User: The target is the PBS lyase HEAT-like repeat protein from Methanoregulaceae.

Target sequence: MDDADDNTPDNRLTDQPDNHSARNSARLEHFIAMLSDDDEVSRWKAAEALGRIGDPAAVDELIGALWDDNANVRMKAAWALGQIGDRRAYAPLKRLYRMETERTKEIIEEALERIRRGIAGGER

Starting minibinder: MKKVSEEQVIKFLDEVIAMLREILAKESDPADIKQDFEDMVELFSEYLSKENIKYLYEQYKIIVNQ

Predicted complex (target, then binder):
Amino acid sequence: MDDADDNTPDNRLTDQPDNHSARNSARLEHFIAMLSDDDEVSRWKAAEALGRIGDPAAVDELIGALWDDNANVRMKAAWALGQIGDRRAYAPLKRLYRMETERTKEIIEEALERIRRGIAGGER
Amino acid sequence: MKKVSEEQVIKFLDEVIAMLREILAKESDPADIKQDFEDMVELFSEYLSKENIKYLYEQYKIIVNQ
């Protein structure tokens, strides 16, 4: 089964089959790889980009980033997981919430709320 | 408890059980496994009766003791 939930409308602007999906996949893989960069600025920028892309294929890697040594990376990963809204992130976010400082908890709380709002199929 | 169809409730129960199996595949600390399970139950709890939740805890005991 194709794990990628293709949230992106197919390539209406290019007329090429799967060109838009192929570009999105390459972009997604690029930012996923950046989550492992030695530079923490690269890592939190990757988390931010993945949250803006919103593709659930990044969820497992973003869950891993919740435990990054850098607090900004952890915060951006939590934010990104909330943007994606995938239920896989709920328990990891709850675990992080119990361990974090007060300011970081606000970002995690919003992420948890976004996931909860999606449970009944679009109560947004 | 919010109202959803019986079919949706069954899907939620199956989903919590599936997530428990994923947690077991990833975690080895029994306390972490239990906490993750309880968090998943909480996520769906607004849509589940007390009897549904009791069923999930019964399944938890069976599965983690296998």
């Amino acid at each position: 089964m194709d794990d990628a939930d293709d949230n992106t409308p197919d390539n209406r602007l290019t007329d090429q089959p799967d060109n838009h999906s192929a570009r999105n996949s390459a972009r997604l893989e690029h930012f996923i790889a950046m989550l492992s960069d030695d530079d923490e600025v690269s890592r939190w920028k990757a988390a931010e980009a993945l949250g803006r892309i919103g593709d659930p294929a990044a969820v497992d890697e973003l869950i891993g980033a919740l435990w990054d040594d850098n607090a900004n990376v952890r915060m951006k990963a939590a934010w990104a997981l909330g943007q994606i809204g995938d239920r896989r992130a709920y328990a990891p976010l709850k675990r992080l919430y119990r361990m974090e400082t007060e300011r970081t908890k606000e970002i995690i709380e919003e992420a948890l709320e976004r996931i909860r709002r999606g449970i009944a199929g679009g109560e947004r | 408890m919010k109202k959803v169809s019986e079919e949706q409730v069954i899907k939620f129960l199956d989903e919590v059980i599936a997530m428990l199996r994923e947690i077991l595949a990833k975690e080895s600390d029994p306390a972490d496994i239990k906490q993750d399970f309880e968090d998943m139950v909480e996520l769906f709890s607004e849509y589940l009766s007390k009897e549904n939740i009791k069923y999930l805890y019964e399944q938890y005991k069976i599965i983690v003791n296998q």

Advisor: All structures and outcomes here are predicted by models, and none has been measured in an experiment.

User: What does E15G do to the binder?

Advisor: Predicted binding is greatly reduced. E15, on the binder's first helix, forms a salt bridge with target R87, and with glycine the binder has no reliable placement. Losing the charge pair and loosening the helix could both contribute.

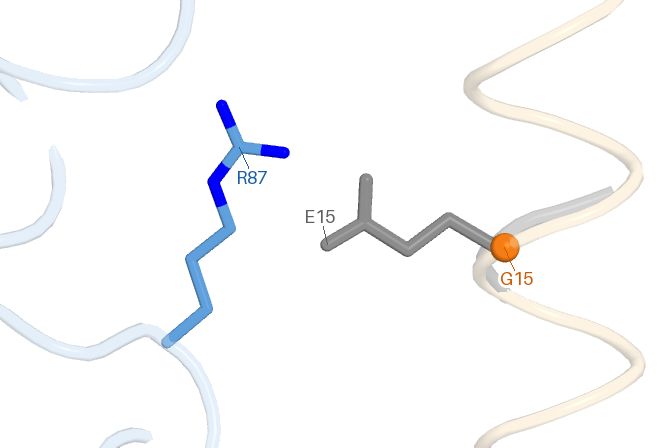
E15G is overlaid on the earlier pose near target R87, with the old side chain gray, the new residue orange and the target blue. Here and below, any dashes link polar atoms that lie close in one sampled model; the text goes by what most predictions agree on, which may be fewer bonds.

User: What about F12Y+M19L?

Advisor: Computed binding goes down sharply. In the start, these first-helix residues rest against target I119 and R88, respectively. The variant's pose is uncertain, so contacts cannot show which mutation is responsible.

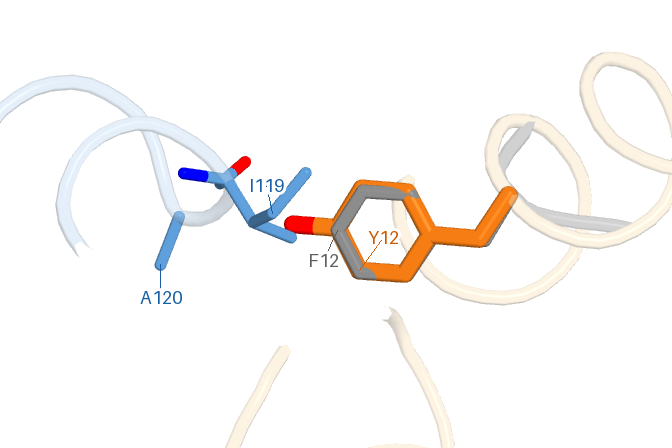
F12Y is overlaid on the earlier pose beside target I119 and A120.

User: And F44E?

Advisor: Predicted binding is much reduced, so the start remains the running best. F44, on the binder's second helix, lies against target I119, while the variant cannot be placed with confidence. A charge is probably costly beside that hydrophobic side chain.

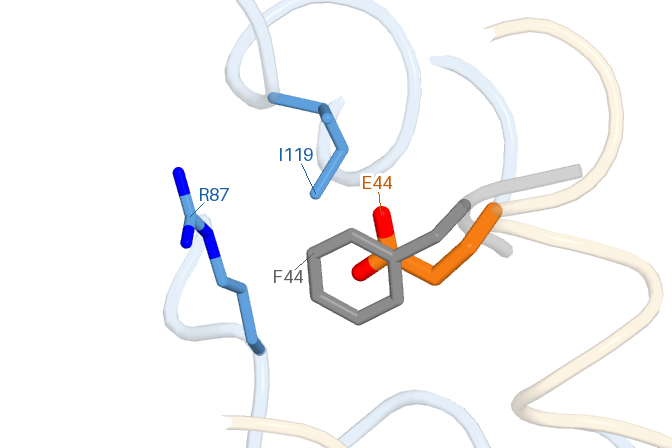
F44E is overlaid on the earlier pose with target R87 and I119.

User: How does E22Y fare?

Advisor: Computed binding goes up substantially, making this the running best. E22, on the first helix, has no lasting contact, whereas tyrosine hydrogen-bonds to target D60 and leans on target R88. A neutral ring with a hydroxyl plausibly suits both neighbors. Target R95 also switches its salt bridge from binder E27 to D32.

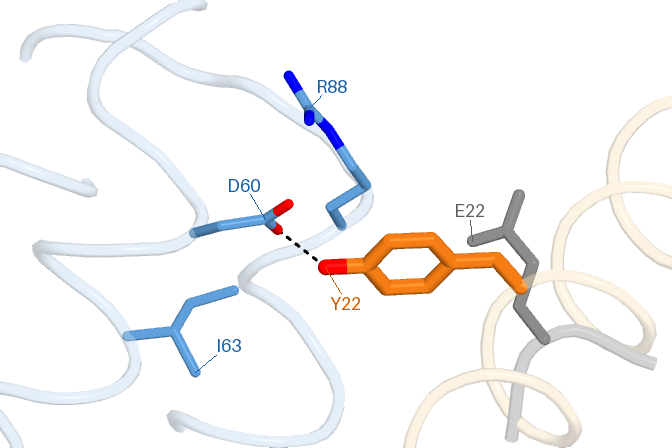
E22Y is shown with target D60, I63 and R88.

User: What happens with D39K on that background?

Advisor: Predicted binding is greatly reduced. D39, on the second helix, pairs with target R98 and touches target A91 and K94. The variant has no dependable pose, but lysine would likely be repelled by this positive patch.

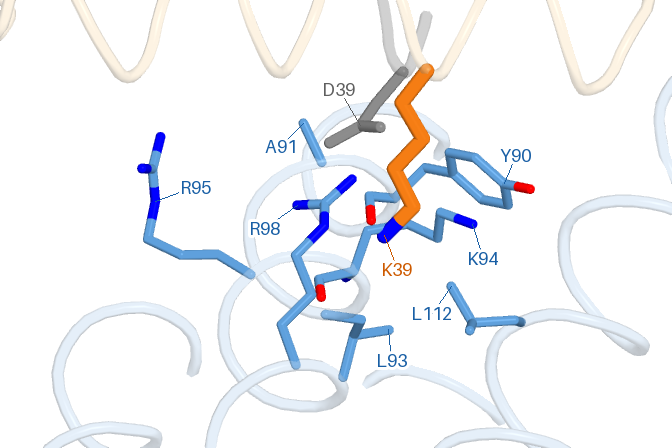
D39K is overlaid on the earlier pose among target Y90, A91, L93, K94, R95, R98 and L112.

User: And F44M?

Advisor: Computed binding goes down. Methionine still meets target I119, and the binder even gains contacts elsewhere, so contacts alone do not explain the loss. The rigid ring may simply fit better.

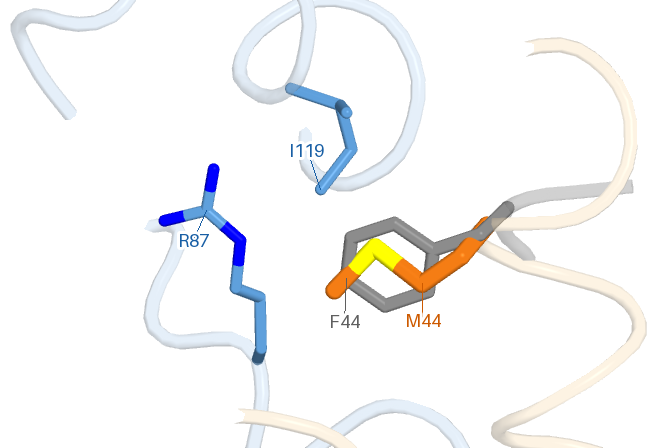
F44M is shown beside target R87 and I119.

User: What about K26R+Y47M?

Advisor: Predicted binding is essentially unchanged, and neither mutation is kept. On the first helix, arginine preserves lysine's salt bridge to target D60 and also reaches target I63. On the second, methionine only grazes target I119, where tyrosine covers both I119 and A120. A gain and a loss might cancel, but neither is isolated.

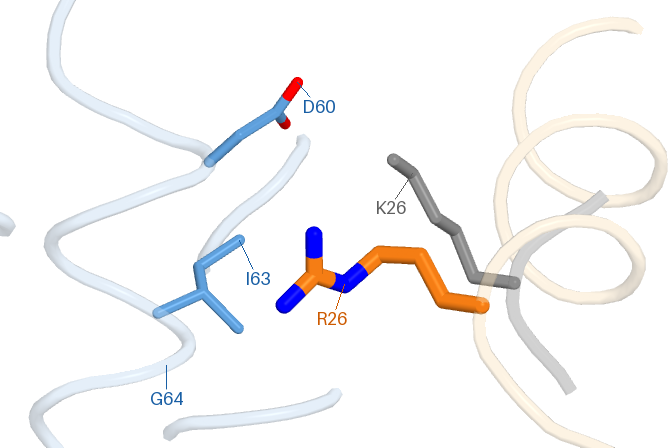
K26R is shown with target D60, I63 and G64.

User: How about F12M+Y22D?

Advisor: Computed binding goes down steeply. Methionine keeps little of binder F12's contact with target I119, and aspartate loses tyrosine's hold on target D60 and R88. Binder M19 also shifts from target R88 to R87. This variant alone cannot separate the mutations' effects.

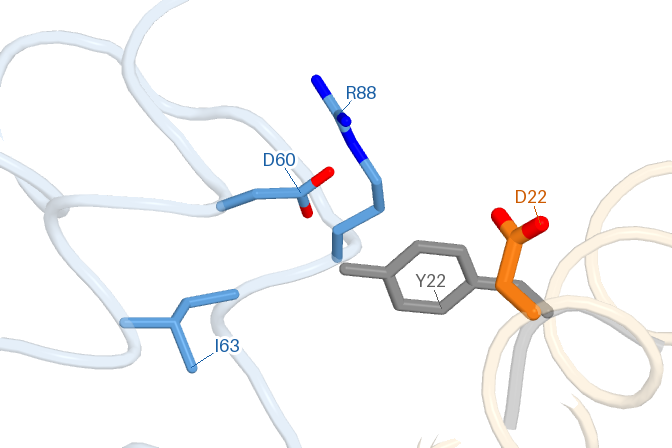
Y22D is shown near target D60, I63 and R88.

User: What does D32I do?

Advisor: Predicted binding is improved, and the running best becomes E22Y+D32I. This second-helix position gives up its salt bridge with target R95 but still lies against it. Binder E27 regains its bridge to that arginine, and binder D36 nestles against it too. Isoleucine may suit the arginine's hydrocarbon stem while nearby acids satisfy its charge.

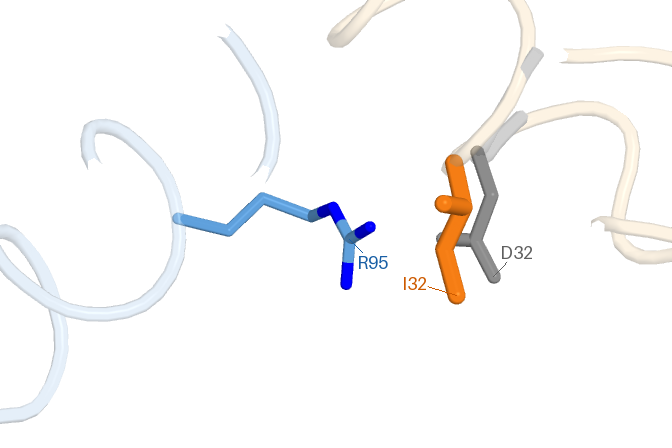
D32I is shown beside target R95.

User: And F12A?

Advisor: Predicted binding is about the same, so F12 stays. Alanine loses the contact with target I119, while binder Y47 gains a hydrogen bond to that residue's backbone. The ring at position 12 appears dispensable.

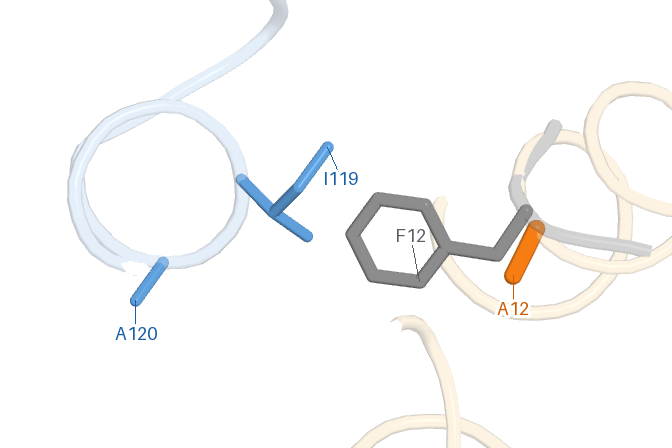
F12A is shown with target I119 and A120.

User: What about Y47A?

Advisor: Computed binding goes down. Tyrosine covers target I119 and A120, while alanine makes no persistent contact, presumably because it is too short to reach this hydrophobic patch.

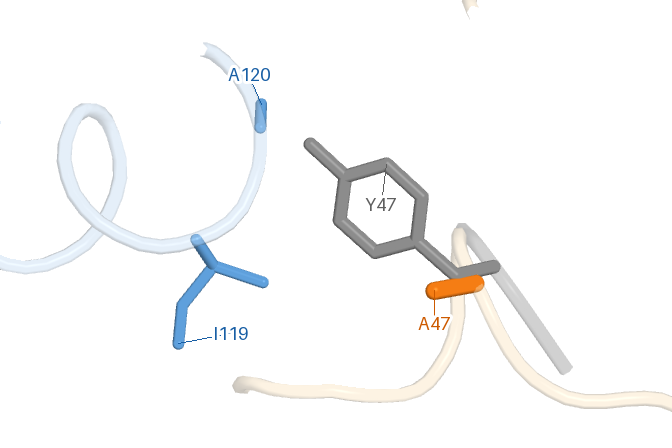
Y47A is shown near target I119 and A120.

User: How does Y22D fare alone?

Advisor: Predicted binding is greatly reduced. The hydrogen bond to target D60 and the contact with target R88 disappear, and binder M19 again leaves R88. Aspartate is short and may be repelled by D60, which suggests that it also accounts for much of the loss in F12M+Y22D.

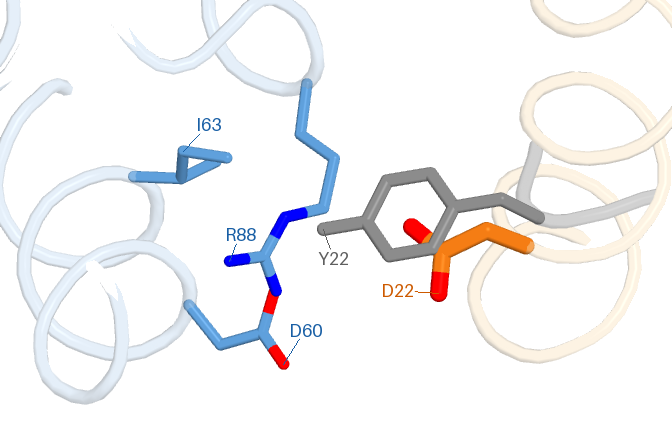
Y22D is shown with target D60, I63 and R88.

User: What happens with M19L+E27Y?

Advisor: Computed binding goes up, and both join the running best. Leucine touches target R87 as well as R88, methionine's partner. In the binder's loop, tyrosine replaces the salt bridge to target R95 with a hydrogen bond, and elsewhere binder M40 gains contact with target R87. Neither mutation can be credited alone. Leucine's tolerance here casts suspicion on F12Y in F12Y+M19L, although the backgrounds differ.

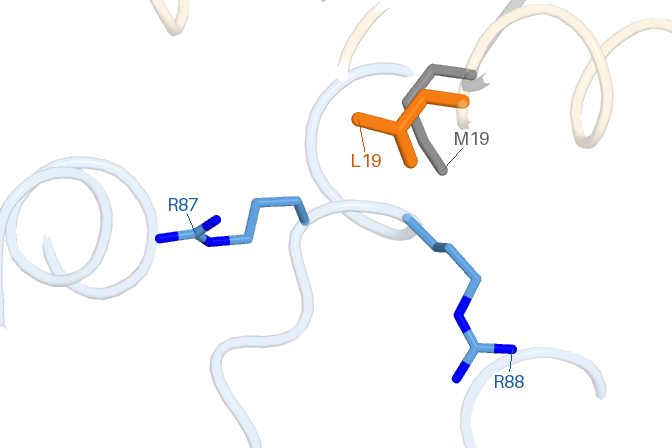
M19L is shown beside target R87 and R88.

User: And Y22E?

Advisor: Predicted binding is reduced. Glutamate reaches target R88 here, but loses both the hydrogen bond and the close fit with target D60. One acid is probably a poor partner for another.

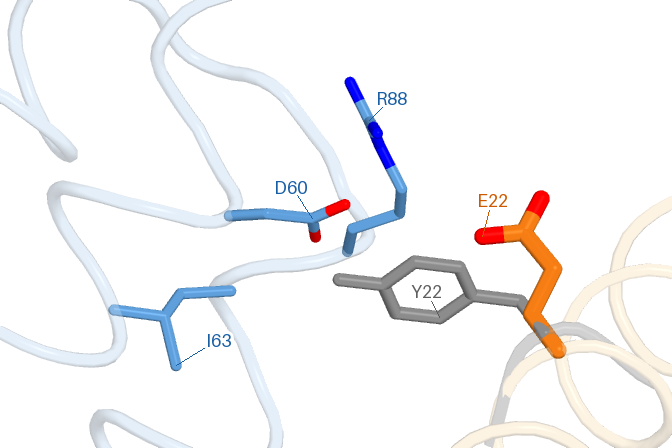
Y22E is shown near target D60, I63 and R88.

User: What does K11H do?

Advisor: It leaves predicted binding roughly unchanged and is not kept. Neither side chain at this first-helix position engages the target consistently. Binder Q35 loses its hydrogen bond to target R98 at no evident cost.

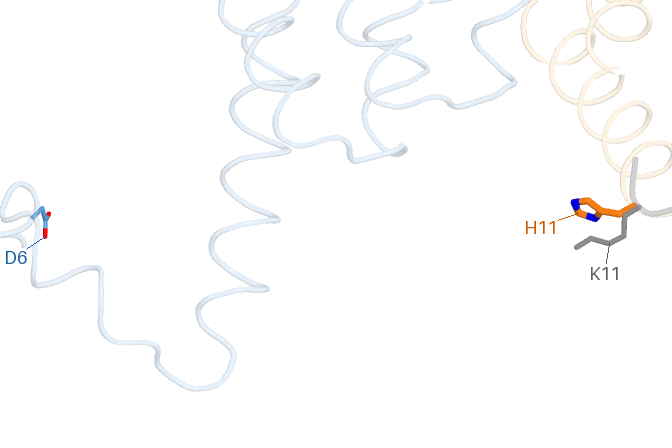
K11H is shown with target D6.

User: How about Y22H?

Advisor: Computed binding goes down. Histidine still rests on target R88 but loses tyrosine's contacts with target D60. An aromatic ring alone seems insufficient without tyrosine's reach and hydroxyl.

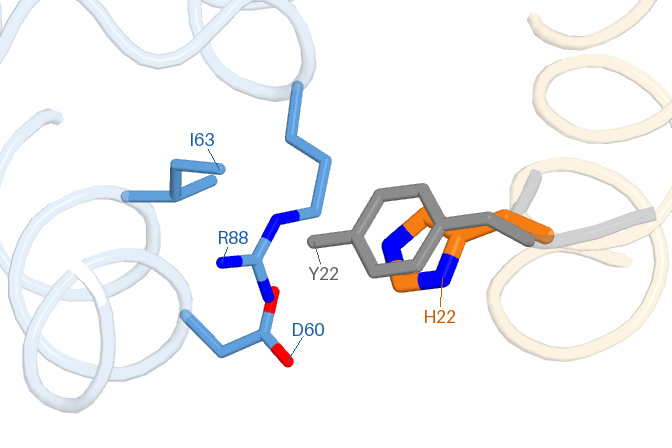
Y22H is shown beside target D60, I63 and R88.

User: Which design is best overall, and what does this target want?

Advisor: The best carries M19L+E22Y+E27Y+D32I, with a confidently modelled interface and greatly improved predicted binding over the start.

Its sequence: MKKVSEEQVIKFLDEVIALLRYILAKYSDPAIIKQDFEDMVELFSEYLSKENIKYLYEQYKIIVNQ

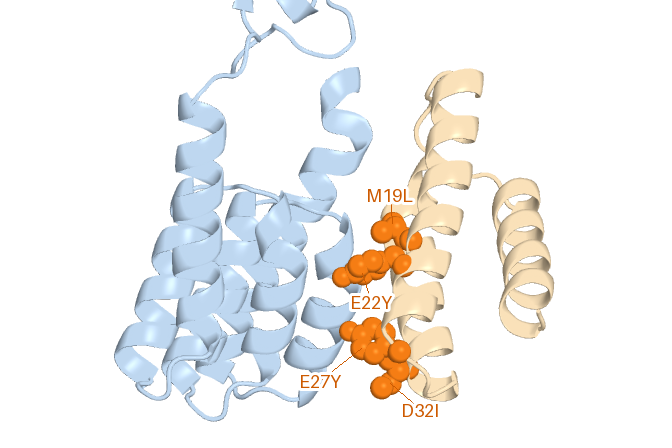
The whole complex is shown with the target pale blue, the binder pale orange and the side chains that differ from the start as orange spheres.

The predictions favor tyrosine at binder position 22, spanning target D60 and R88. Along the same helix, they favor an acid at 15 for target R87, and the best design has a hydrophobic residue at 19 against target R87 and R88 and a positive one at 26 for target D60.

The target's basic stretch of K94, R95 and R98 is met by binder D36 and D39. Not every neighbor needs a charge: isoleucine is favored over aspartate at binder position 32, though it has no steady contact in the final complex, and tyrosine at 27 is favored together with L19.

Around target I119, the predictions favor large hydrophobic side chains, particularly binder F44 and Y47. Binder L43 makes broad contact there but is never varied, while F12 can shrink to alanine.

In the binder, the predictions argue against acids or histidine at 22, glycine at 15, lysine at 39, glutamate or methionine at 44, and alanine at 47.